# Reading a Minibinder Interface on a HicB-Family Antitoxin

The target is a type II toxin-antitoxin system HicB family antitoxin from Bacteroidota, possibly one domain of it. The binder is an 80-residue minibinder, mostly helical. Structures and binding effects here are all computed, and nothing has been tested at the bench.

Target sequence: MRKLRAIISKGPEDYGAWIEKFPGVYGAGETVAEAKKNLKEGLKLYVKHNEVPDWLKNKEYVVIYKYDSQSFLNYFKGIFTNAALERLSGINQRQINHYATGRKKPRPEQLKKLEIGIHKLAGELLAVEL

Starting binder sequence: MSKKEKRKKISKKEAEELIELLKEAGLNAEMFEEQVKKGEYPSVEAARDLAKNILKTAKRMSKRLRKKWERFIKELEKLE

Folding the sequences together gives this model.
């Protein structure tokens, strides 16, 4: 299955979205969810105006989302508290808040801690029966 | 092939304007910068619709930047 890597990033006023190595596909929005929706519309415009392979026309791909830290933390704010993110990552809540507000940018090491923590949780969730 | 007029390309100058507008909007411009170095330019129609989509979706864009995008779109529409 082909992979489209979508980048989600907080701009000065809005969230922006684009496809990595794929010029001409953009979206924006006041929320990450809106930016992702509008990116899909941008992809439709790209297909309309360009010669594209059949797999793109037929939607034979998966979208992989790469967030900057601010976009990630704000998108998942309704699911994770800062306390939950601390338990998952080992990063203290004050630092997580600074990342969410954009006051500080996490080093790659801190991003990796967040990623590892959420992937471990995903694995545990798949093992749950109710 | 008979769609040659619909696939007229923007000029280098217009591509450089698009690059600056993207940067000012906080959007990635590197992919277009690479294309310009290769002498590759989007069609007028593609650039217009891309710009309209950005203008439509970037609702918190400043009035000054919004006017720049609107002027860019208007210039492209003259080429169609």
């Amino acid at each position: 299955m082909r992979k489209l890597r979508a980048i989600i990033s907080k701009g000065p006023e809005d969230y922006g979205a684009w496809i990595e190595k794929f010029p001409g596909v953009y979206g924006a929005g006041e929320t990450v969810a809106e930016a992702k929706k509008n990116l899909k519309e941008g992809l439709k415009l790209y297909v309309k105006h360009n010669e594209v392979p059949d797999w793109l026309k037929n939607k034979e791909y998966v979208v992989i989302y790469k967030y900057d830290s601010q976009s990630f933390l704000n998108y998942f704010k309704g699911i994770f508290t800062n306390a939950a993110l601390e338990r998952l990552s080992g990063i203290n809540q004050r630092q997580i808040n600074h990342y969410a507000t954009g006051r500080k940018k996490p080093r790659p090491e801190q991003l990796k801690k967040l990623e590892i923590g959420i992937h471990k949780l995903a694995g545990e969730l798949l093992a749950v029966e109710l | 092939m008979s769609k040659k007029e619909k696939r007229k390309k923007i000029s280098k100058k217009e591509a450089e304007e698009l690059i600056e507008l993207l940067k000012e909007a906080g959007l990635n411009a590197e992919m277009f910068e690479e294309q310009v170095k290769k002498g590759e330019y989007p069609s007028v129609e593609a650039a217009r619709d891309l710009a309209k989509n950005i203008l439509k979706t970037a609702k918190r864009m400043s009035k000054r930047l919004r006017k720049k995008w609107e002027r860019f779109i208007k210039e492209l529409e003259k080429l169609e």

In the starting model, three parts of the binder share the work. The loop after helix 1 places Leu27 and Asn28 against the target's Trp18 and Tyr26, while Met31, Phe32 and Gln35 on helix 2 cover the target stretch from Glu20 to Gly24. Helix 3 runs past the target's Tyr26, Leu45 and His49, with Ala46, Asp49, Leu50, Asn53 and Ile54 facing it. Beyond that helix, Lys59 and Arg60 meet a cluster of target acids: Glu13, Asp14, Glu30 and Glu34.

Each candidate below is built on the template, meaning the best design so far. Its replacements are carried forward only if it is predicted to beat that template.

## 1. A58M

Ala58 sits in the loop after helix 3, where it makes only light contact with the target's Asp14 and Ala28. The replacement puts a long, flexible, nonpolar side chain there.

Predicted binding to the target after A58M: roughly unchanged, tentatively. The template stays as it is. Met58 now rests against Ala28, but the binder's Thr57 loses its hydrogen bond to the backbone of that same residue, and Met31 lets go of Lys21. The gain and the losses may simply offset each other.

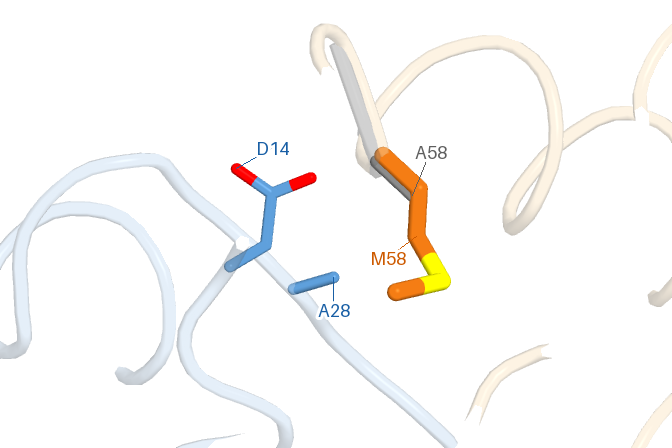
Close-up of A58M, with the old side chain in gray, the new one in orange and the target's Asp14 and Ala28 in blue. Throughout, dashed lines are the polar contacts of just the one model drawn; the text counts only contacts that most of the models share.

## 2. A46L

Ala46, on helix 3, packs against the target's His49. Leucine is larger and still nonpolar.

A46L likely makes a looser binder than the template, by the model's estimate. The new side chain has no reliable placement, so the contacts don't explain the loss. Extra nonpolar bulk is evidently not enough by itself.

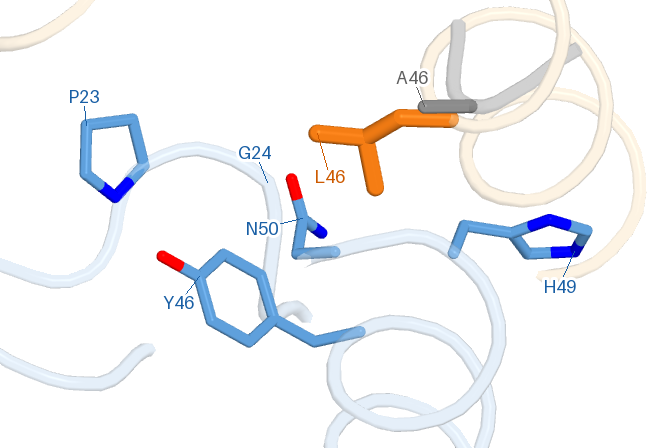
Close-up of A46L beside the target's Pro23, Gly24, Tyr46, His49 and Asn50.

## 3. A46L and R60K

A46L returns, joined by a second replacement. Arg60, in the loop after helix 3, lies against the target's Glu13, Asp14 and Glu30. It forms a salt bridge with Glu30, and its backbone hydrogen bonds to Asp14. Lysine keeps the positive charge.

In terms of predicted binding, the pair is a step backward from the template. Neither new side chain is placed with confidence. A46L alone was already predicted to be worse, so R60K can't be judged from this candidate.

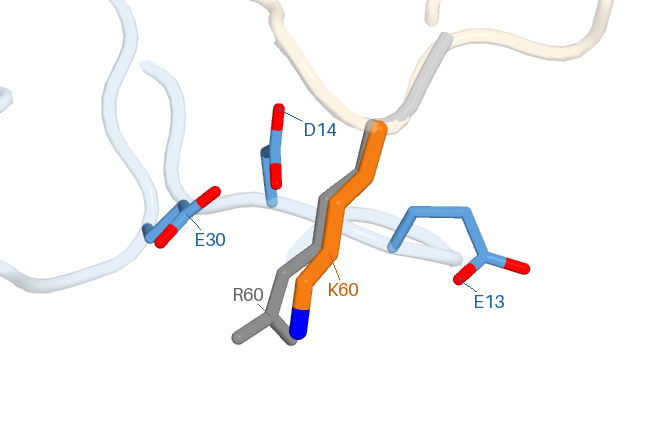
Close-up of R60K near the target's Glu13, Asp14 and Glu30.

## 4. L27I

Leu27, in the loop between helices 1 and 2, packs on the target's Gly16, Trp18 and Tyr26. Isoleucine has the same size and greasiness but branches closer to the backbone.

Predicted standing against the template: L27I underperforms it by a wide margin. The model offers no dependable position for Ile27. The change in shape may be to blame, though no contact shows it.

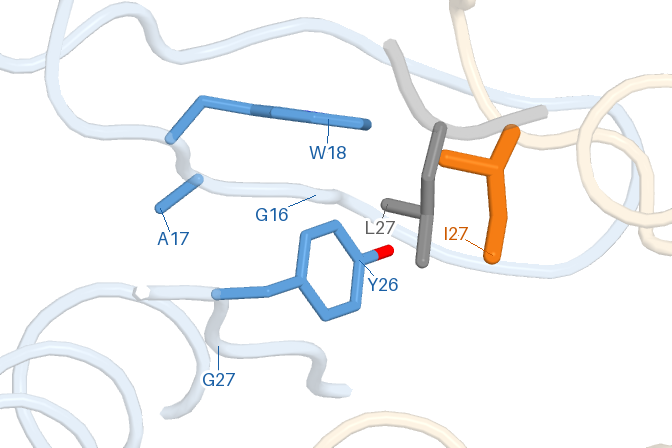
Close-up of L27I by the target's Gly16, Ala17, Trp18, Tyr26 and Gly27.

## 5. D49G

Asp49, on helix 3, packs against the target's His49 and hydrogen bonds to it. Glycine removes the side chain altogether.

Versus the template, D49G is expected to bind far worse. The variant's pose is uncertain, but glycine has no side chain with which to make that hydrogen bond, and this probably accounts for part of the loss.

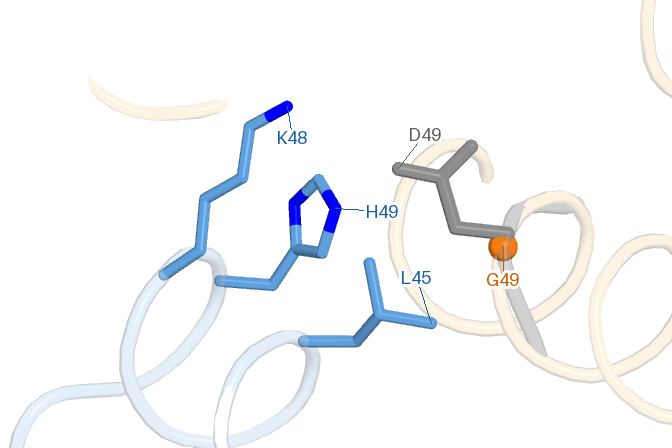
Close-up of D49G, laid onto the earlier design's pose, with the target's Leu45, Lys48 and His49.

## 6. F32K and R60E

Phe32, on helix 2, packs on the target's Pro23, Gly24 and Tyr26. Arg60 is the residue that bridges to Glu30. One replacement puts a charge in a nonpolar contact, and the other reverses a charge that faces acids.

Predicted binding to the target after F32K and R60E: greatly reduced, tentatively. Neither new residue settles into a trustworthy position. Both changes look chemically unfavorable, with Glu60 likely to be repelled by the acids around it, but the pair doesn't reveal how much each one costs.

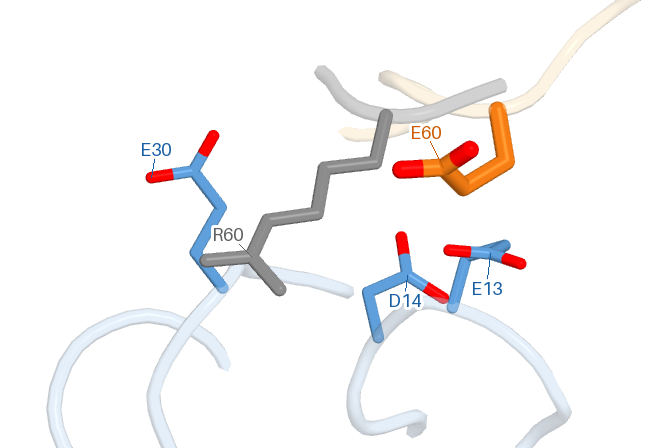
Close-up of R60E near the target's Glu13, Asp14 and Glu30.

## 7. A58Y and K59E

Ala58 touches Asp14 and Ala28 only lightly. Next to it, Lys59 forms a salt bridge with the target's Glu34, and its backbone hydrogen bonds to Asp14. The candidate adds an aromatic ring at 58 and reverses the charge at 59.

Together, A58Y and K59E likely make a looser binder than the template, according to the prediction. Tyr58 does pack on Asp14 and Ala28, but Glu59 ends up near the target's Glu30, like charge facing like. Hydrogen bonds from the binder's Arg7, Asn53 and Thr57 also disappear. Repulsion at 59 is a plausible contributor, though the two changes aren't separated.

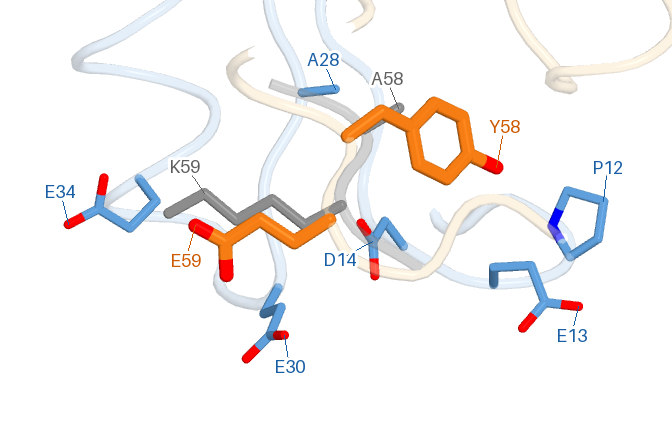
Close-up of A58Y and K59E around the target's Pro12, Glu13, Asp14, Ala28, Glu30 and Glu34.

## 8. R7K and L22M

Arg7, in the loop before helix 1, hydrogen bonds to the backbone of the target's His49. Leu22, on helix 1, packs on Tyr26. Both replacements are conservative, one keeping the charge and the other the nonpolar character.

In terms of predicted binding, the pair is a step backward from the template. Neither side chain is modeled with confidence, so the contacts give no reason, and the loss can't be assigned to either position.

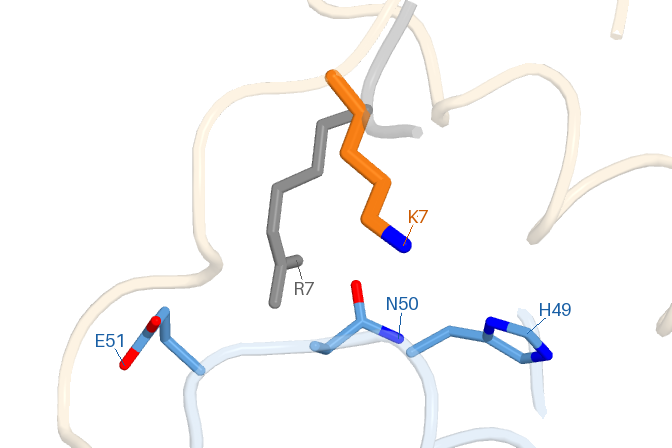
Close-up of R7K, laid onto the earlier design's pose, with the target's His49, Asn50 and Glu51.

## 9. L50M

Leu50, on helix 3, packs on the target's Gly24 and Tyr26. Methionine is similar in size, nonpolar and more flexible.

Predicted standing against the template: L50M roughly matches it, and the template is kept. Met50 holds the same two residues while the pose shifts around it. The binder's Gly26 gains backbone hydrogen bonds with Glu13 and Asp14, whereas Arg7 loses its bond to His49 and Leu27 trades Gly16 and Trp18 for Ala28. One nonpolar side chain seems able to stand in for another here.

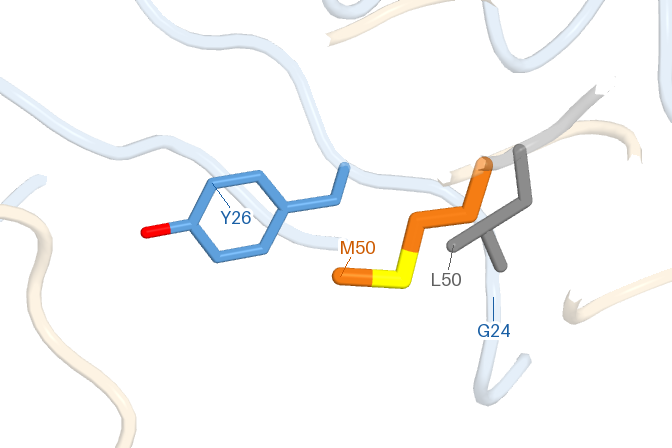
Close-up of L50M against the target's Gly24 and Tyr26.

## 10. G26L and A46H

Gly26, in the loop after helix 1, lightly touches the target's Pro12 and Trp18. Ala46 packs on His49. Leucine adds bulk at the first site, and histidine adds a polar ring at the second.

Versus the template, the pair is expected to bind far worse. Neither new side chain has a believable position. Crowding at 26 is possible, but the two effects remain tangled.

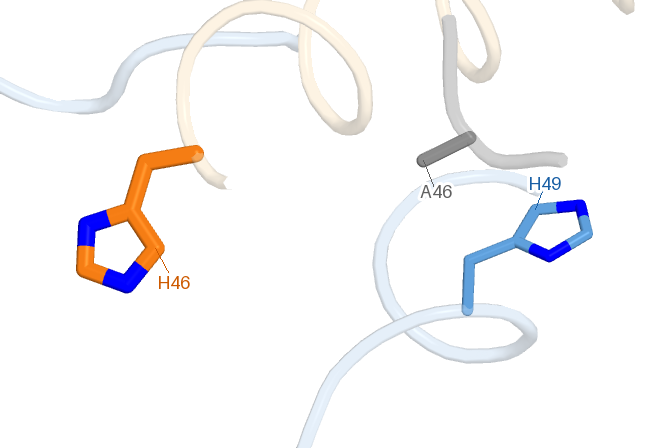
Close-up of A46H, laid onto the earlier design's pose, with the target's His49.

## 11. A46M

Ala46 is replaced again, on its own, and still starts from its contact with the target's His49. Methionine is long, nonpolar and unbranched.

Predicted binding to the target after A46M: greatly improved, tentatively. This candidate becomes the template, so the binder now carries Met46. The new side chain packs on both Tyr46 and His49, at the cost of Leu50's contact with Gly24. Methionine's reach and flexibility probably help where branched leucine did not.

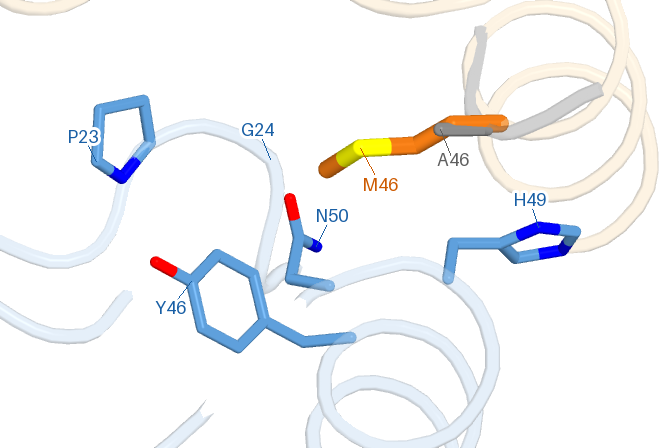
Close-up of A46M beside the target's Pro23, Gly24, Tyr46, His49 and Asn50.

## 12. E24I and G26L

Glu24, near the end of helix 1, brushes the target's Pro12. Gly26 lightly touches Gly11, Pro12 and Trp18. Both replacements bring in nonpolar bulk.

E24I and G26L together likely make a much looser binder than the template, again by prediction. Neither side chain is placed reliably. Leucine at 26 may be too large for such a close approach, but E24I could share the blame.

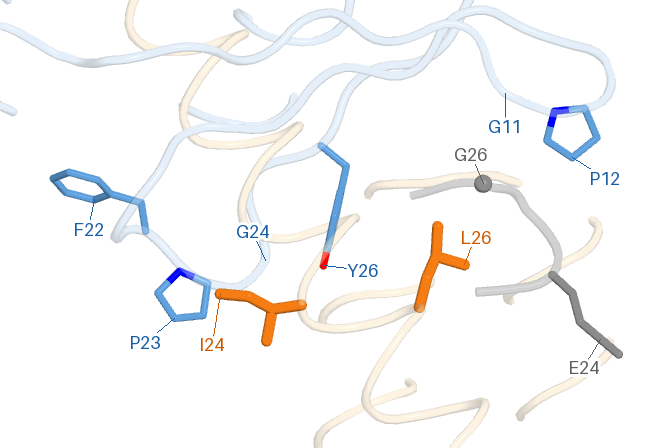
Close-up of E24I and G26L, laid onto the earlier design's pose, near the target's Gly11, Pro12, Phe22, Pro23, Gly24 and Tyr26.

## 13. L22F

Leu22, on helix 1, packs on the target's Tyr26. Phenylalanine is larger and aromatic.

In terms of predicted binding, L22F is a large step backward from the template. Phe22 still packs on Tyr26, but the pose moves. The binder's Leu27 loses Gly16 and Trp18, and Met31 exchanges Lys21 for Trp18. Glu45 gains His49, and Met46 gains Val25. The added bulk may be what displaces the neighboring loop.

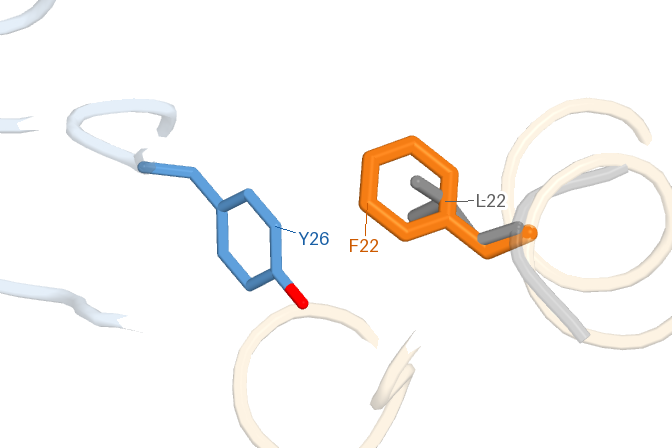
Close-up of L22F, with the old binder laid onto the new pose, and the target's Tyr26.

## 14. G26E

Gly26 is replaced alone this time, from the same light contacts with the target's Gly11, Pro12 and Trp18. Glutamate brings both length and a negative charge.

Predicted standing against the template: G26E underperforms it by a wide margin. Glu26 can't be positioned with confidence. Since nothing else changes, the loss belongs to this position, and lack of room for a side chain is the likely reason.

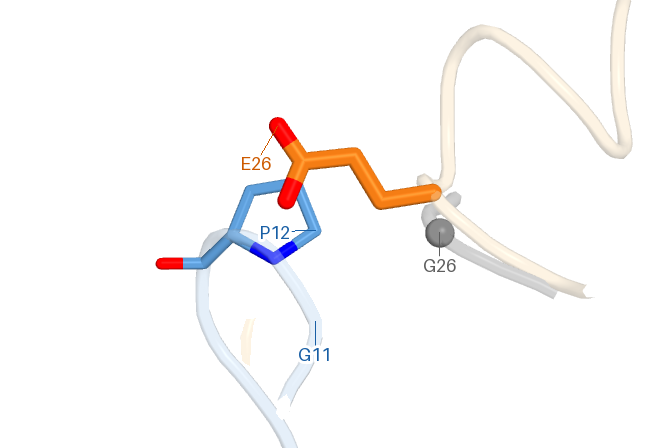
Close-up of G26E, laid onto the earlier design's pose, with the target's Gly11 and Pro12.

## 15. A58E

Ala58 still sits lightly by the target's Asp14 and Ala28. Glutamate places a negative charge there.

Versus the template, A58E is expected to bind far worse. The model doesn't settle on a position for Glu58, but repulsion from Asp14 is a reasonable inference, given that uncharged methionine was tolerated at this site.

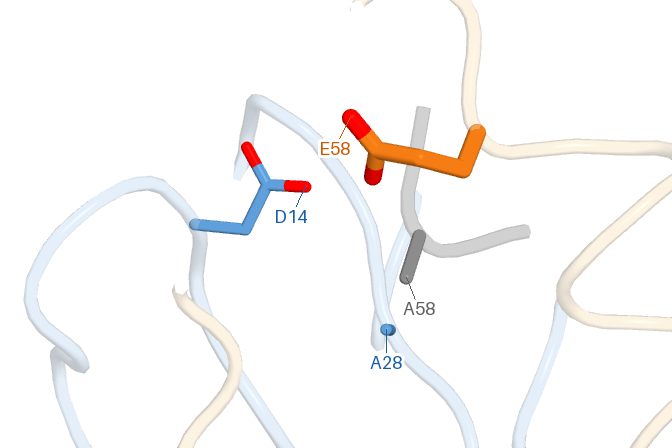
Close-up of A58E near the target's Asp14 and Ala28.

## 16. E45K and M46A

Glu45, on helix 3, lightly touches the target's His49. Met46 packs on Tyr46 and His49. The candidate reverses the charge at 45 and returns 46 to the original alanine.

Predicted binding to the target after E45K and M46A: greatly reduced, tentatively. Lys45 makes light contact with His49 and Asn50, and Ala46 keeps only Tyr46. Leu50 regains Gly24, but Met31 loses Phe22 and Pro23, and Phe32 loses Gly24. Losing methionine's reach could explain much of this, since A46M alone was a large predicted gain; the share due to E45K is unknown.

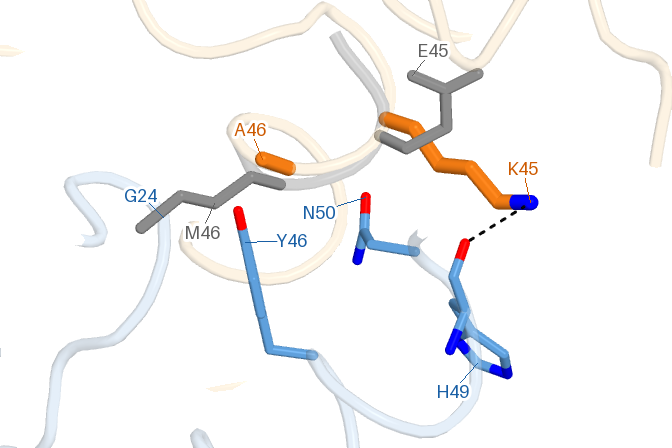
Close-up of E45K and M46A, with the old binder laid onto the new pose, and the target's Gly24, Tyr46, His49 and Asn50.

## 17. D49H

In the current template, the binder's Asp49 packs on and hydrogen bonds to the target's His49, and it also forms a salt bridge with the target's Lys48. Histidine gives up the negative charge.

D49H likely makes a much looser binder than the template, as modeled. The new ring has no confident placement. Without the acid, the salt bridge to Lys48 is no longer possible, which fits the loss.

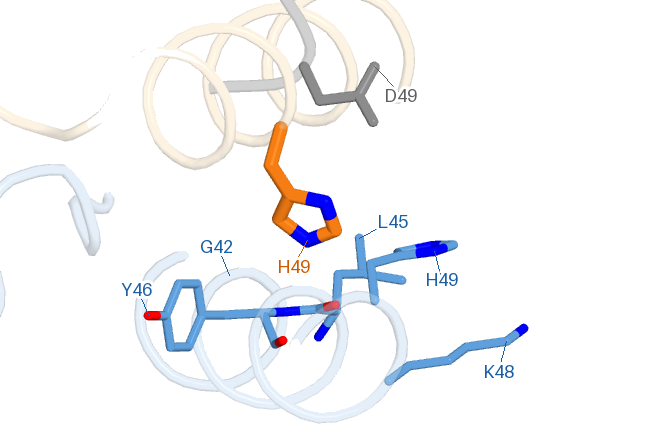
Close-up of D49H around the target's Gly42, Leu45, Tyr46, Lys48 and His49.

## 18. K4R and N28W

Lys4, near the start of the binder, packs on the target's Glu51 and forms a salt bridge with it. Asn28, in the loop before helix 2, packs on Trp18, and its backbone hydrogen bonds to Tyr26. Arginine preserves the charge at 4, while tryptophan is far bulkier than asparagine.

In terms of predicted binding, the pair is a large step backward from the template. Neither new side chain is resolved with any certainty. The bulk at 28 is the more drastic change, but the candidate doesn't isolate it.

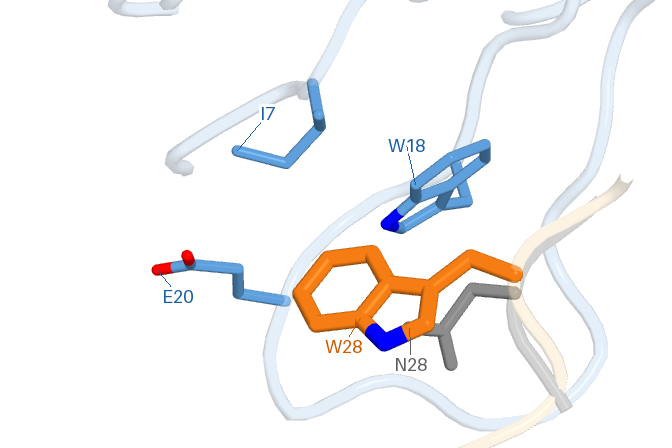
Close-up of N28W, laid onto the earlier design's pose, with the target's Ile7, Trp18 and Glu20.

## 19. L27K and N53H

Leu27 packs on the target's Gly16, Trp18 and Tyr26. Asn53, on helix 3, packs on Leu45 and hydrogen bonds to the backbone of Tyr26. The candidate puts a positive charge at 27 and an aromatic, polar ring at 53.

Predicted standing against the template: L27K with N53H outperforms it, and both replacements are carried forward. Lys27 packs on Asp14 and forms a salt bridge with it. His53 packs on Tyr26, Gly27 and Asn38 and hydrogen bonds to the backbone of Ala28. The pose shifts as well: Leu22 moves from Tyr26 to Trp18, Gly26 gains a backbone hydrogen bond with Glu13, and Asn28 swaps its Trp18 and Tyr26 contacts for Ser9. Opposite charges meeting at 27 probably help, but the two replacements can't be credited separately.

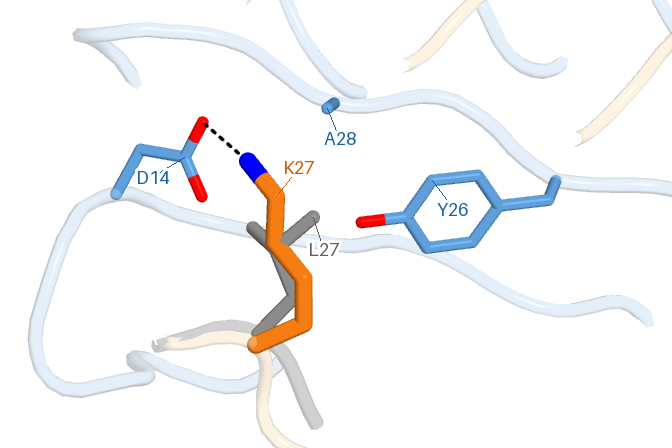
Close-up of L27K, with the old binder laid onto the new pose, and the target's Asp14, Tyr26 and Ala28.

## The final design

The best design overall is this last one. It differs from the start by L27K, A46M and N53H, and is predicted to bind far better than the starting design.

Final binder sequence: MSKKEKRKKISKKEAEELIELLKEAGKNAEMFEEQVKKGEYPSVEMARDLAKHILKTAKRMSKRLRKKWERFIKELEKLE

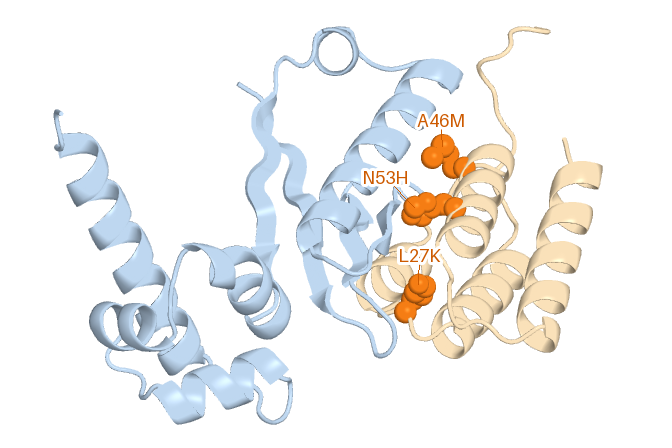
The whole final complex, with the target in pale blue, the binder in pale orange and the side chains that differ from the start shown as orange spheres.

## What this target wants from a binder

The predictions favor a nonpolar core over the target's Trp18, Pro23, Gly24 and Tyr26. In the final model, Leu22, Met31, Phe32, Leu50 and Ile54 supply it. Position 50 accepts leucine or methionine about equally, while position 22 does poorly with phenylalanine. Position 46 favors a long, flexible methionine reaching Tyr46; leucine there is predicted to be worse, so greasiness alone isn't the rule.

Around that core, charge matters. The target's Glu13, Asp14 and Glu30 favor positive partners, as Lys27 and Arg60 are in the final model. A negative charge at 58 is predicted to be costly, and those at 59 and 60 look unwise, though each of these two was tried only alongside another change. Aspartate at 49 is worth keeping, since both glycine and histidine are predicted to cost a great deal, even though its modeled contacts change in the final pose.

Position 26 favors glycine: glutamate alone is predicted to do badly, and leucine does so in both of its pairings. Position 27 rejects isoleucine but accepts lysine when histidine is at 53, a pair best treated as a unit until each is tried alone.